The target was a non-specific lipid-transfer protein from Pentapetalae.

Target sequence: MESVAATCVLMILVTSVTNSEATISSCSDVIKNLKPCVNYLMSGSGKPPGPCCSGVKALAAAAATSADKKTACNCIKSTSKSLNINSQLAQALPGNCGISLPISVSPNADCSKVG

Starting minibinder: SEADRRAKALYPIVKRKVERLAREREGTPEAEKLRDIAEAAANFLADDEPRMRRLGRRALRRLRRLVARLQ

Co-folded model of the target and the binder:
């Protein structure tokens, strides 16, 4: 019985730590994950760089809650115009990385519907 | 570069205005937008790559225009 209780507590702690480290708390977190994509998104072609796709995957894993998804959506929308990001490359990015995102990367996304 | 140095010196001034305006508009999309652009500008201005710092300067210029419009 004590062994079962200890196992449950450990699983809760592991889950909490993983979720905490993988959460999106600010636009800075989003930028850090997607920054390797910026050169590609401005003027690239073909496939995104490996570090770019790793960042997209990390962002997708971190967007667990409605609030996380809205934070990421708003950040991408707010910053993409300032950075002159190619919207077609941005829209295609999850597919080009072989990843399904619950978050639109379009500068025209309606962030009120996320989540 | 001279442009990078000037932008880094200007950023704290603009950021204080952003924080004031965003607090006045707390809970709105506009406040969130101001904070997001400010975070992007800071991140890119601090980058080691000149192309990234140029993007930071561009974001800072947009932020300044938004602040001027909202004051």
């Amino acid at each position: 019985m004590e062994s079962v209780a200890a196992t449950c507590v450990l699983m809760i702690l592991v889950t909490s730590v993983t979720n905490s480290e993988a959460t999106i708390s600010s636009c800075s977190d989003v930028i850090k994950n997607l920054k390797p994509c910026v050169n590609y998104l401005m003027s690239g072609s073909g496939k995104p760089p490996g570090p770019c796709c790793s960042g997209v995957k990390a962002l997708a894993a971190a967007a667990a809650t409605s609030a996380d998804k809205k934070t990421a959506c708003n950040c991408i929308k707010s910053t993409s115009k300032s950075l002159n990001i190619n919207s077609q490359l941005a829209q295609a990015l999850p597919g080009n990385c072989g990843i399904s995102l619950p978050i639109s990367v379009s500068p025209n996304a309606d962030c009120s519907k996320v989540g | 570069s001279e442009a990078d140095r000037r932008a880094k010196a200007l950023y704290p001034i603009v950021k204080r205005k952003v924080e004031r305006l965003a607090r006045e508009r707390e809970g709105t999309p506009e406040a969130e937008k101001l904070r997001d652009i400010a975070e992007a500008a800071a991140n890119f201005l601090a980058d080691d790559e000149p192309r990234m710092r140029r993007l930071g300067r561009r974001a800072l210029r947009r932020l300044r225009r938004l602040v001027a419009r909202l004051q």

All structures and binding outcomes described here came from computation, not from experiments.

The first candidate combined E32A+R58M. In the starting design, which served as the initial reference, binder Glu32 on helix 2 lay against target Asn74 and hydrogen-bonded to it, while Arg58 on helix 3 rested on target Ser82. The candidate was predicted to bind worse. It had no reliable bound pose, so its new contacts were unknown. Both mutations removed charged groups next to polar target residues, a plausible cost, but their effects could not be separated.

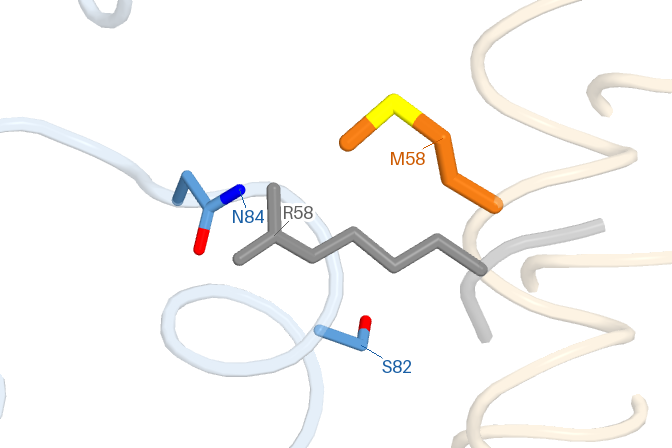
R58M near target Ser82 and Asn84, with the old side chain in gray, the new one in orange and target residues in blue. Each close-up shows one of several predicted models, with close polar atoms joined by dashes; the text counts only contacts that most of the models share.

F44Y added a hydroxyl to a helix 2 ring that sat against target Ile31, Lys35, Val38 and Leu83. The modelled interface deteriorated sharply, and the binder could no longer be placed with confidence. That patch was largely hydrocarbon, so the hydroxyl probably lacked either room or a hydrogen-bonding partner to make up for the water it would shed.

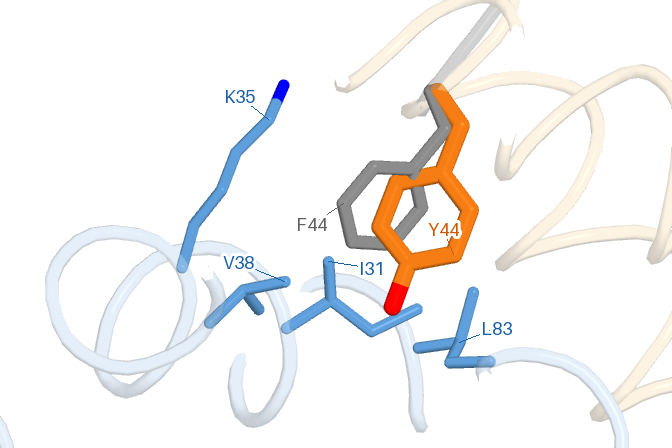
F44Y laid onto the reference pose, with target Ile31, Lys35, Val38 and Leu83.

R62H replaced a helix 3 arginine that hydrogen-bonded to target Ser82 and to the backbone of target Ser78. This mutation was predicted to strengthen binding, and the candidate became the reference. His62 kept a hydrogen bond to Ser82 and also packed against target Lys81 and Ser82, suggesting that a compact polar ring fitted this surface better than a long, flexible chain. Elsewhere, binder Asp36 gained packing and a hydrogen bond with target Ser78, while binder Ile37 lost its contact with that serine and Met52 came away from target Val38.

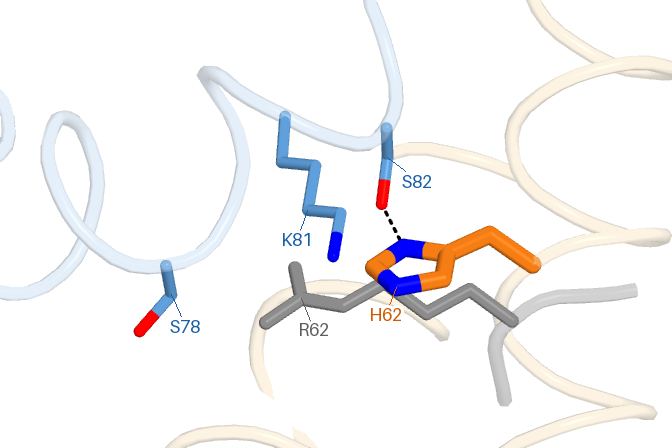
R62H beside target Ser78, Lys81 and Ser82.

In a binder loop, D47Q neutralized the aspartate that formed a salt bridge with target Lys35. The modelled interaction got much weaker, and no dependable pose emerged. Glutamine can accept a hydrogen bond from lysine but cannot match its positive charge, so losing the ion pair was the likely cause. The longer side chain may also have fitted poorly.

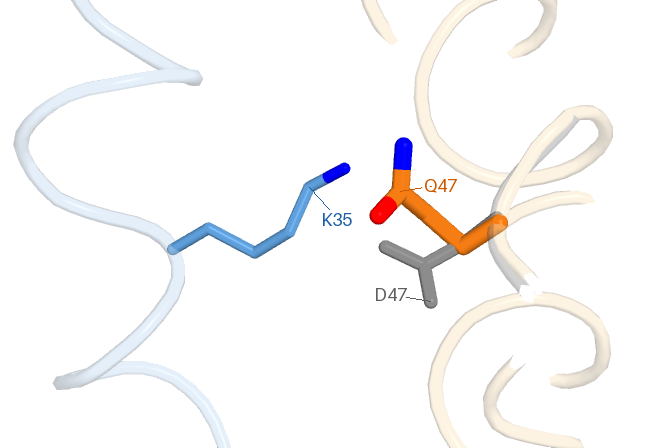
D47Q superimposed on the reference pose, next to target Lys35.

N43E+F44S changed neighboring residues on helix 2. Binder Asn43 had touched target Ile31 and hydrogen-bonded to Lys35, while binder Phe44 had covered target Ile31, Lys35, Val38 and Leu83. Predicted binding was far worse, with the bound arrangement left uncertain. Serine is too small and polar to replace a phenyl ring on a hydrophobic patch, which offered one explanation, but the glutamate was never tested alone and could have contributed.

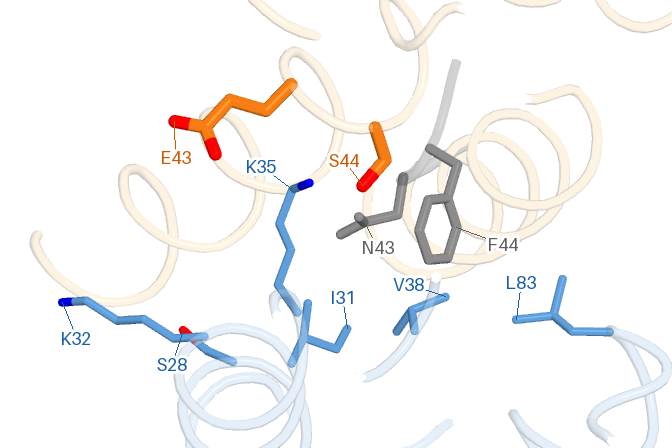
N43E+F44S among target Ser28, Ile31, Lys32, Lys35, Val38 and Leu83.

L55A shortened a helix 3 leucine that leaned on target Met42 and Leu83. The modelled interaction was essentially unchanged, and the reference kept its leucine. Ala55 only grazed target Met42, Ser82 and Leu83, and binder Asp36 lost its hydrogen bond to target Ser78. However, binder Met52 picked up contacts with target Val38 and Asn39. Either that made up for the missing bulk, or the leucine had contributed little to begin with.

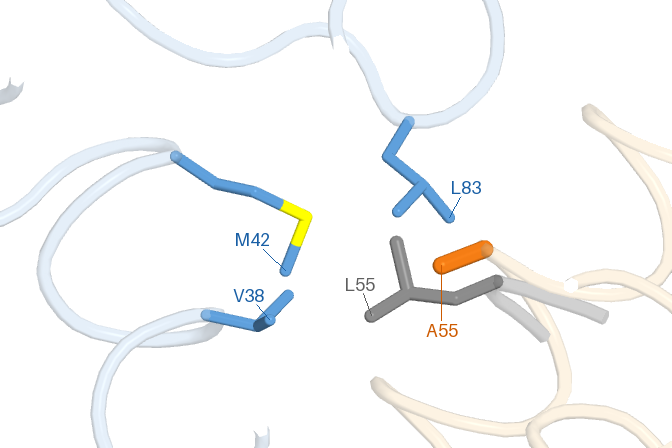
L55A facing target Val38, Met42 and Leu83.

Next came R58N. In the reference, binder Arg58 hydrogen-bonded to the backbone of target Ser82 and lay along Ser82, Leu83 and Asn84, where a target helix ran into a loop. The modelled interface deteriorated. Asn58 made only glancing contact with Ser82, although binder Met52 gained packing against target Val38. Asparagine retained hydrogen-bonding groups but was probably too short to cover this stretch of the target.

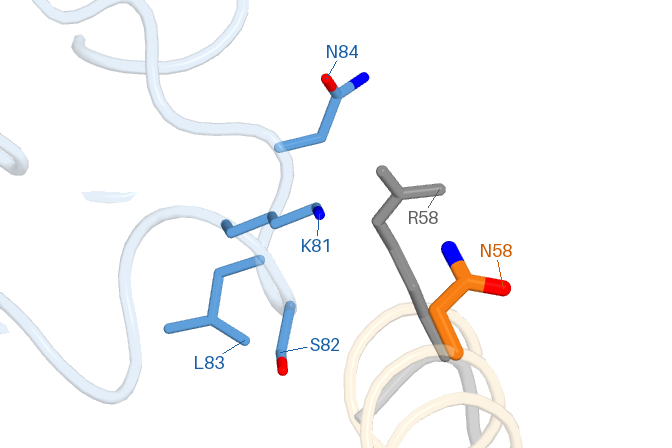
R58N alongside target Lys81, Ser82, Leu83 and Asn84.

R58E reversed the charge of the same arginine, with its bond to the target Ser82 backbone and its packing from Ser82 to Asn84. This candidate was predicted to bind far worse and gave no trustworthy pose. A charged glutamate cannot donate a hydrogen bond to a backbone carbonyl and may be repelled by it, which could explain why the penalty exceeded that of neutral asparagine.

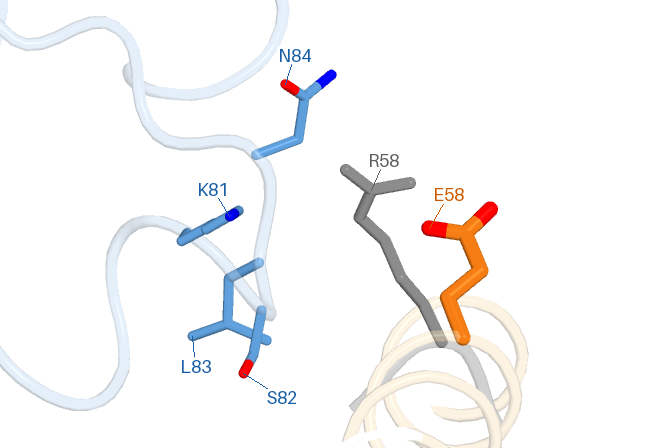
R58E laid onto the reference pose, with target Lys81, Ser82, Leu83 and Asn84.

H62F exchanged one ring for another where the binder's histidine touched target Lys81 and Ser82 and hydrogen-bonded to the serine. The swap was predicted to weaken binding, so histidine stayed. Phe62 preserved the packing but could not make the hydrogen bond. Binder Arg58 also lost its bond to the target Ser82 backbone, and Asp36 let go of target Ser78, while binder Ile37 settled against both serines. A ring alone was apparently not enough, and the polar nitrogens of histidine seemed to matter.

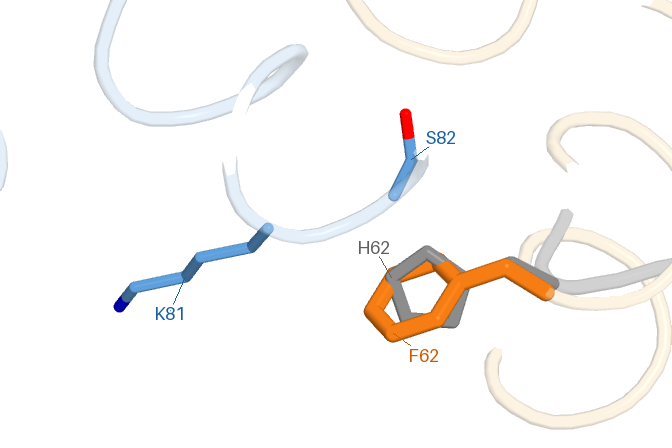
H62F next to target Lys81 and Ser82.

With N43H, a histidine took the place of the binder asparagine that contacted target Ile31 and hydrogen-bonded to Lys35. Predicted binding stayed about level, and the mutation was not carried forward. His43 packed against target Ile31 and Lys32 and made its hydrogen bond to target Ser28 instead. This looked like an even trade of polar partners, with the Ile31 contact preserved.

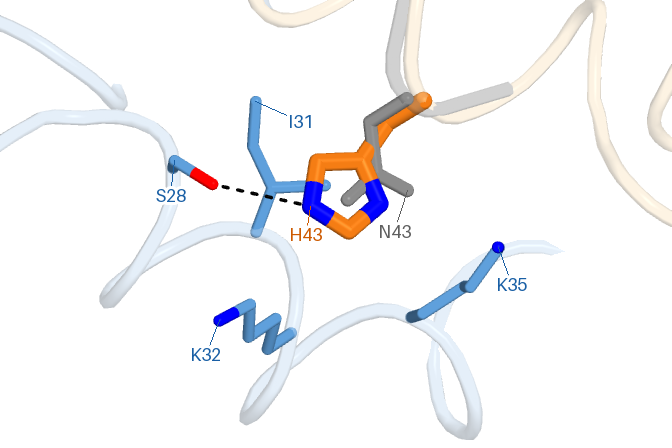
N43H with target Ser28, Ile31, Lys32 and Lys35.

E39R reversed a charge on helix 2, where binder Glu39 rested on target Cys27 and hydrogen-bonded to the backbone of Cys27 and Ser28. A large deterioration of the modelled interface followed, leaving no pose certain enough to read contacts from. Those target residues lay at the start of a helix, where exposed backbone NH groups tend to favor a negatively charged acceptor. Arginine, a positively charged donor, was probably a poor match for them.

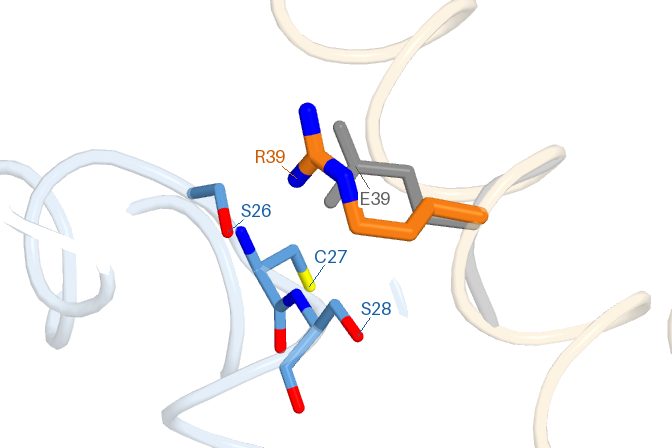
E39R overlaid on the reference pose, near target Ser26, Cys27 and Ser28.

E32Q+R54A removed an acid from helix 2 and a base from helix 3. Binder Glu32 had packed against and hydrogen-bonded to target Asn74, whereas Arg54 had no consistent partner on the target. The modelled interaction got stronger, and both mutations entered the reference. Gln32 merely brushed target Ser78, and Ala54 made no lasting contact either, so the contacts did not explain the gain. Neither mutation could be credited alone, but the Asn74 hydrogen bond was evidently dispensable in this combination.

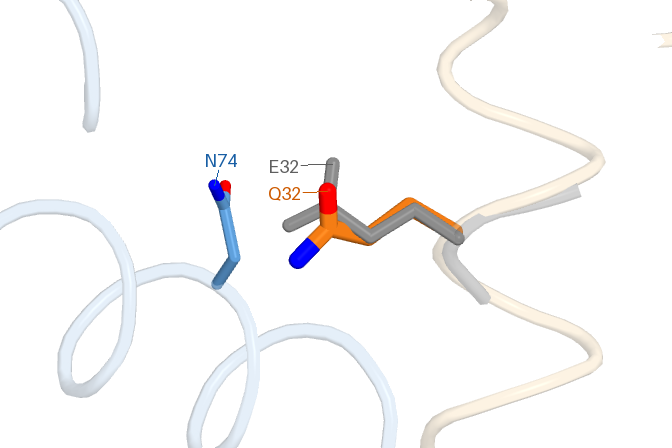
E32Q shown with target Asn74.

E39H put a ring in place of the binder glutamate, which in this reference touched target Cys27, bonded to the backbone of Cys27 and Ser28, and also hydrogen-bonded to the Ser28 side chain. The candidate was predicted to bind worse. His39 still lay against Cys27 but made none of those hydrogen bonds. Binder Met52 also lost contact with target Lys35, as did His62 with target Lys81. Together with E39R, this suggested that the site needed the carboxylate's ability to accept hydrogen bonds more than it needed bulk.

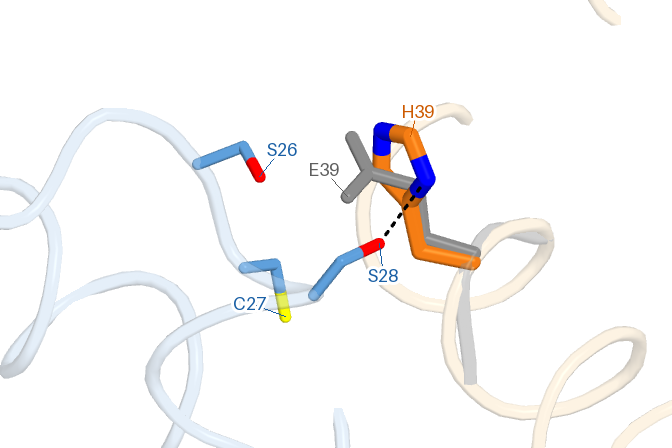
E39H beside target Ser26, Cys27 and Ser28.

R51I placed a branched hydrophobic residue on helix 3, where the binder's arginine had only a faint contact with target Asn39. It was predicted to weaken binding greatly, and the complex had no well-defined pose. So slight a contact did not account for the result. An effect on the binder's own structure or surface charge was possible, but remained a guess.

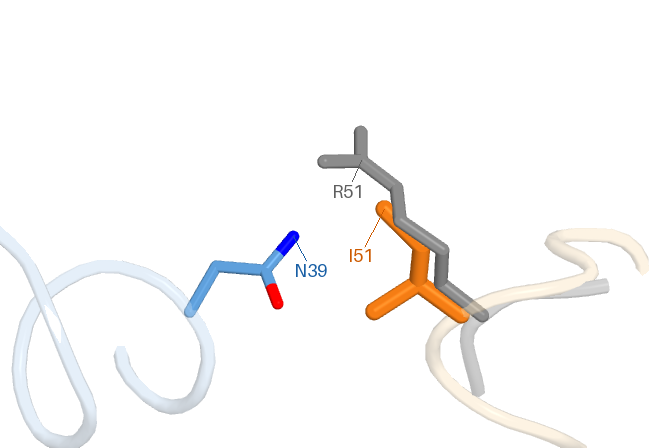
R51I near target Asn39.

R58S trimmed the binder arginine that hydrogen-bonded to the target Ser82 backbone and, in this reference, packed against Ser82 and Asn84. The modelled interaction got weaker. Ser58 still made a hydrogen bond to that backbone, but the packing was gone. As with asparagine, a short polar residue fell short, implying that arginine's value lay partly in its reach along the target surface, and perhaps in its charge.

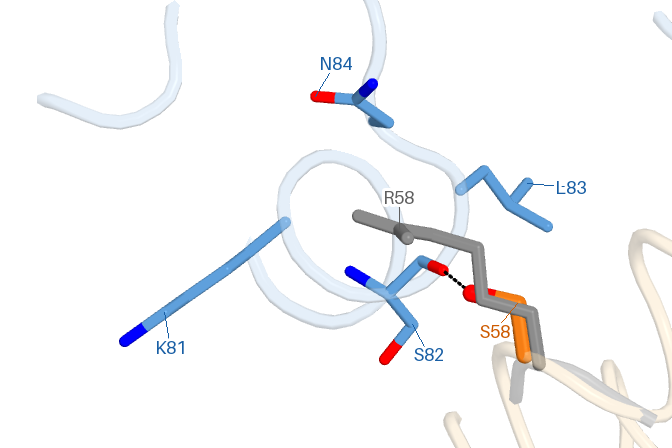
R58S alongside target Lys81, Ser82, Leu83 and Asn84.

A40I enlarged a helix 2 alanine whose methyl group touched target Thr79. The modelled interface improved greatly, making this candidate the reference. Ile40 kept the Thr79 contact and reached target Cys27, Ile31 and Ser78 as well. It probably filled an underpacked space between the target's helices, burying nonpolar surface next to the patch covered by binder Phe44. Binder Met52 gained contact with target Val38, and Arg58 with target Leu83. The improvement came even though binder Asp36 lost its hold on target Ser78 and Leu55 no longer packed against target Met42.

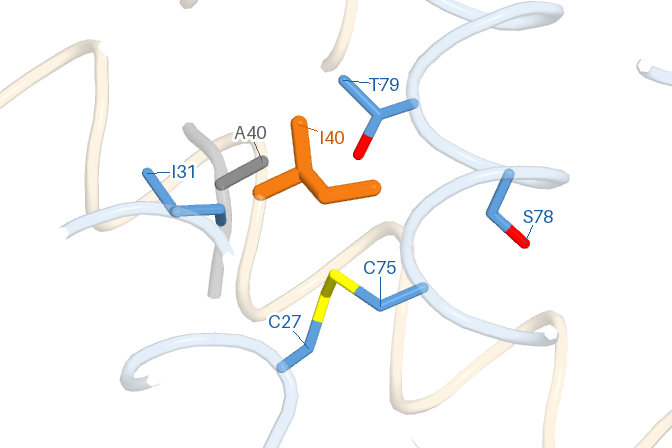
A40I among target Cys27, Ile31, Cys75, Ser78 and Thr79.

D36E+I37N lengthened an acid on helix 2 and made its neighbor polar. Binder Asp36 had rested against target Cys27, and Ile37 had only skimmed target Ser78 and Ser82. Predicted binding was worse, so neither mutation was kept. Glu36 packed against target Asn74 and hydrogen-bonded to Ser78, Asn37 remained marginal to both serines, and binder His62 lost its hydrogen bond to target Ser82. The new contacts may not have repaid those lost at Cys27 and Ser82, or asparagine may have suited the helix poorly. The pair did not reveal which mutation was responsible.

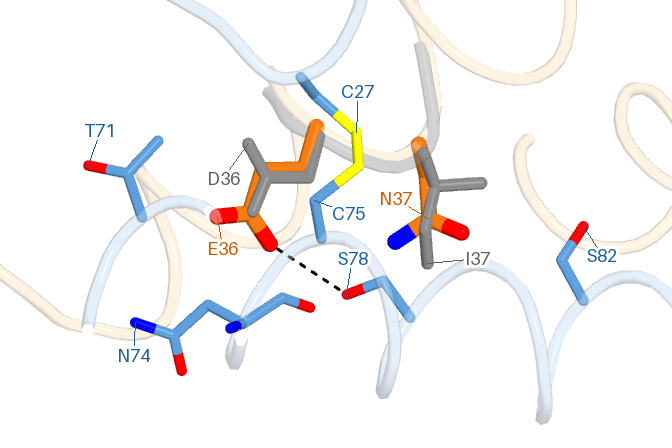
D36E+I37N with target Cys27, Asn74, Ser78 and Ser82 among the residues drawn.

The best design overall was the A40I candidate, which carried E32Q+A40I+R54A+R62H relative to the starting minibinder and was predicted to bind far better than it, with a confidently modelled interface.

Final sequence: SEADRRAKALYPIVKRKVERLAREREGTPEAQKLRDIAEIAANFLADDEPRMRALGRRALRHLRRLVARLQ

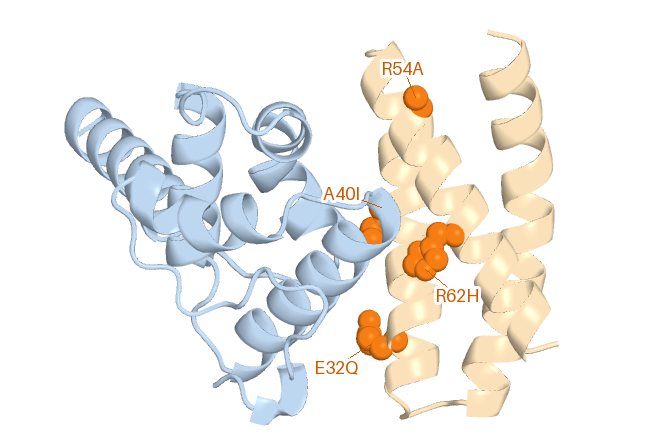
The final complex, with the target in pale blue, the binder in pale orange and the side chains that differ from the start as orange spheres.

For this target, the predictions favored a hydrophobic center on binder helix 2: isoleucine at position 40 against target Cys27, Ile31, Ser78 and Thr79, and phenylalanine at 44 against target Ile31, Lys35, Val38 and Leu83. Around that center they favored acids in specific places, with binder Glu39 meeting the backbone of target Cys27 and Ser28, and binder Asp47 pairing with target Lys35. On helix 3, they preferred a long hydrogen-bond donor, Arg58, and a compact polar ring, His62, both engaging target Ser82.

Binder positions 43 and 55 were more forgiving, accepting histidine and alanine respectively, while Gln32 and Ala54 were supported only as a pair. The predictions argued most strongly against reversing the charge at binder positions 39 or 58, neutralizing 47, adding a hydroxyl to the ring at 44, and replacing Arg51 with isoleucine, despite how little that arginine touched the target.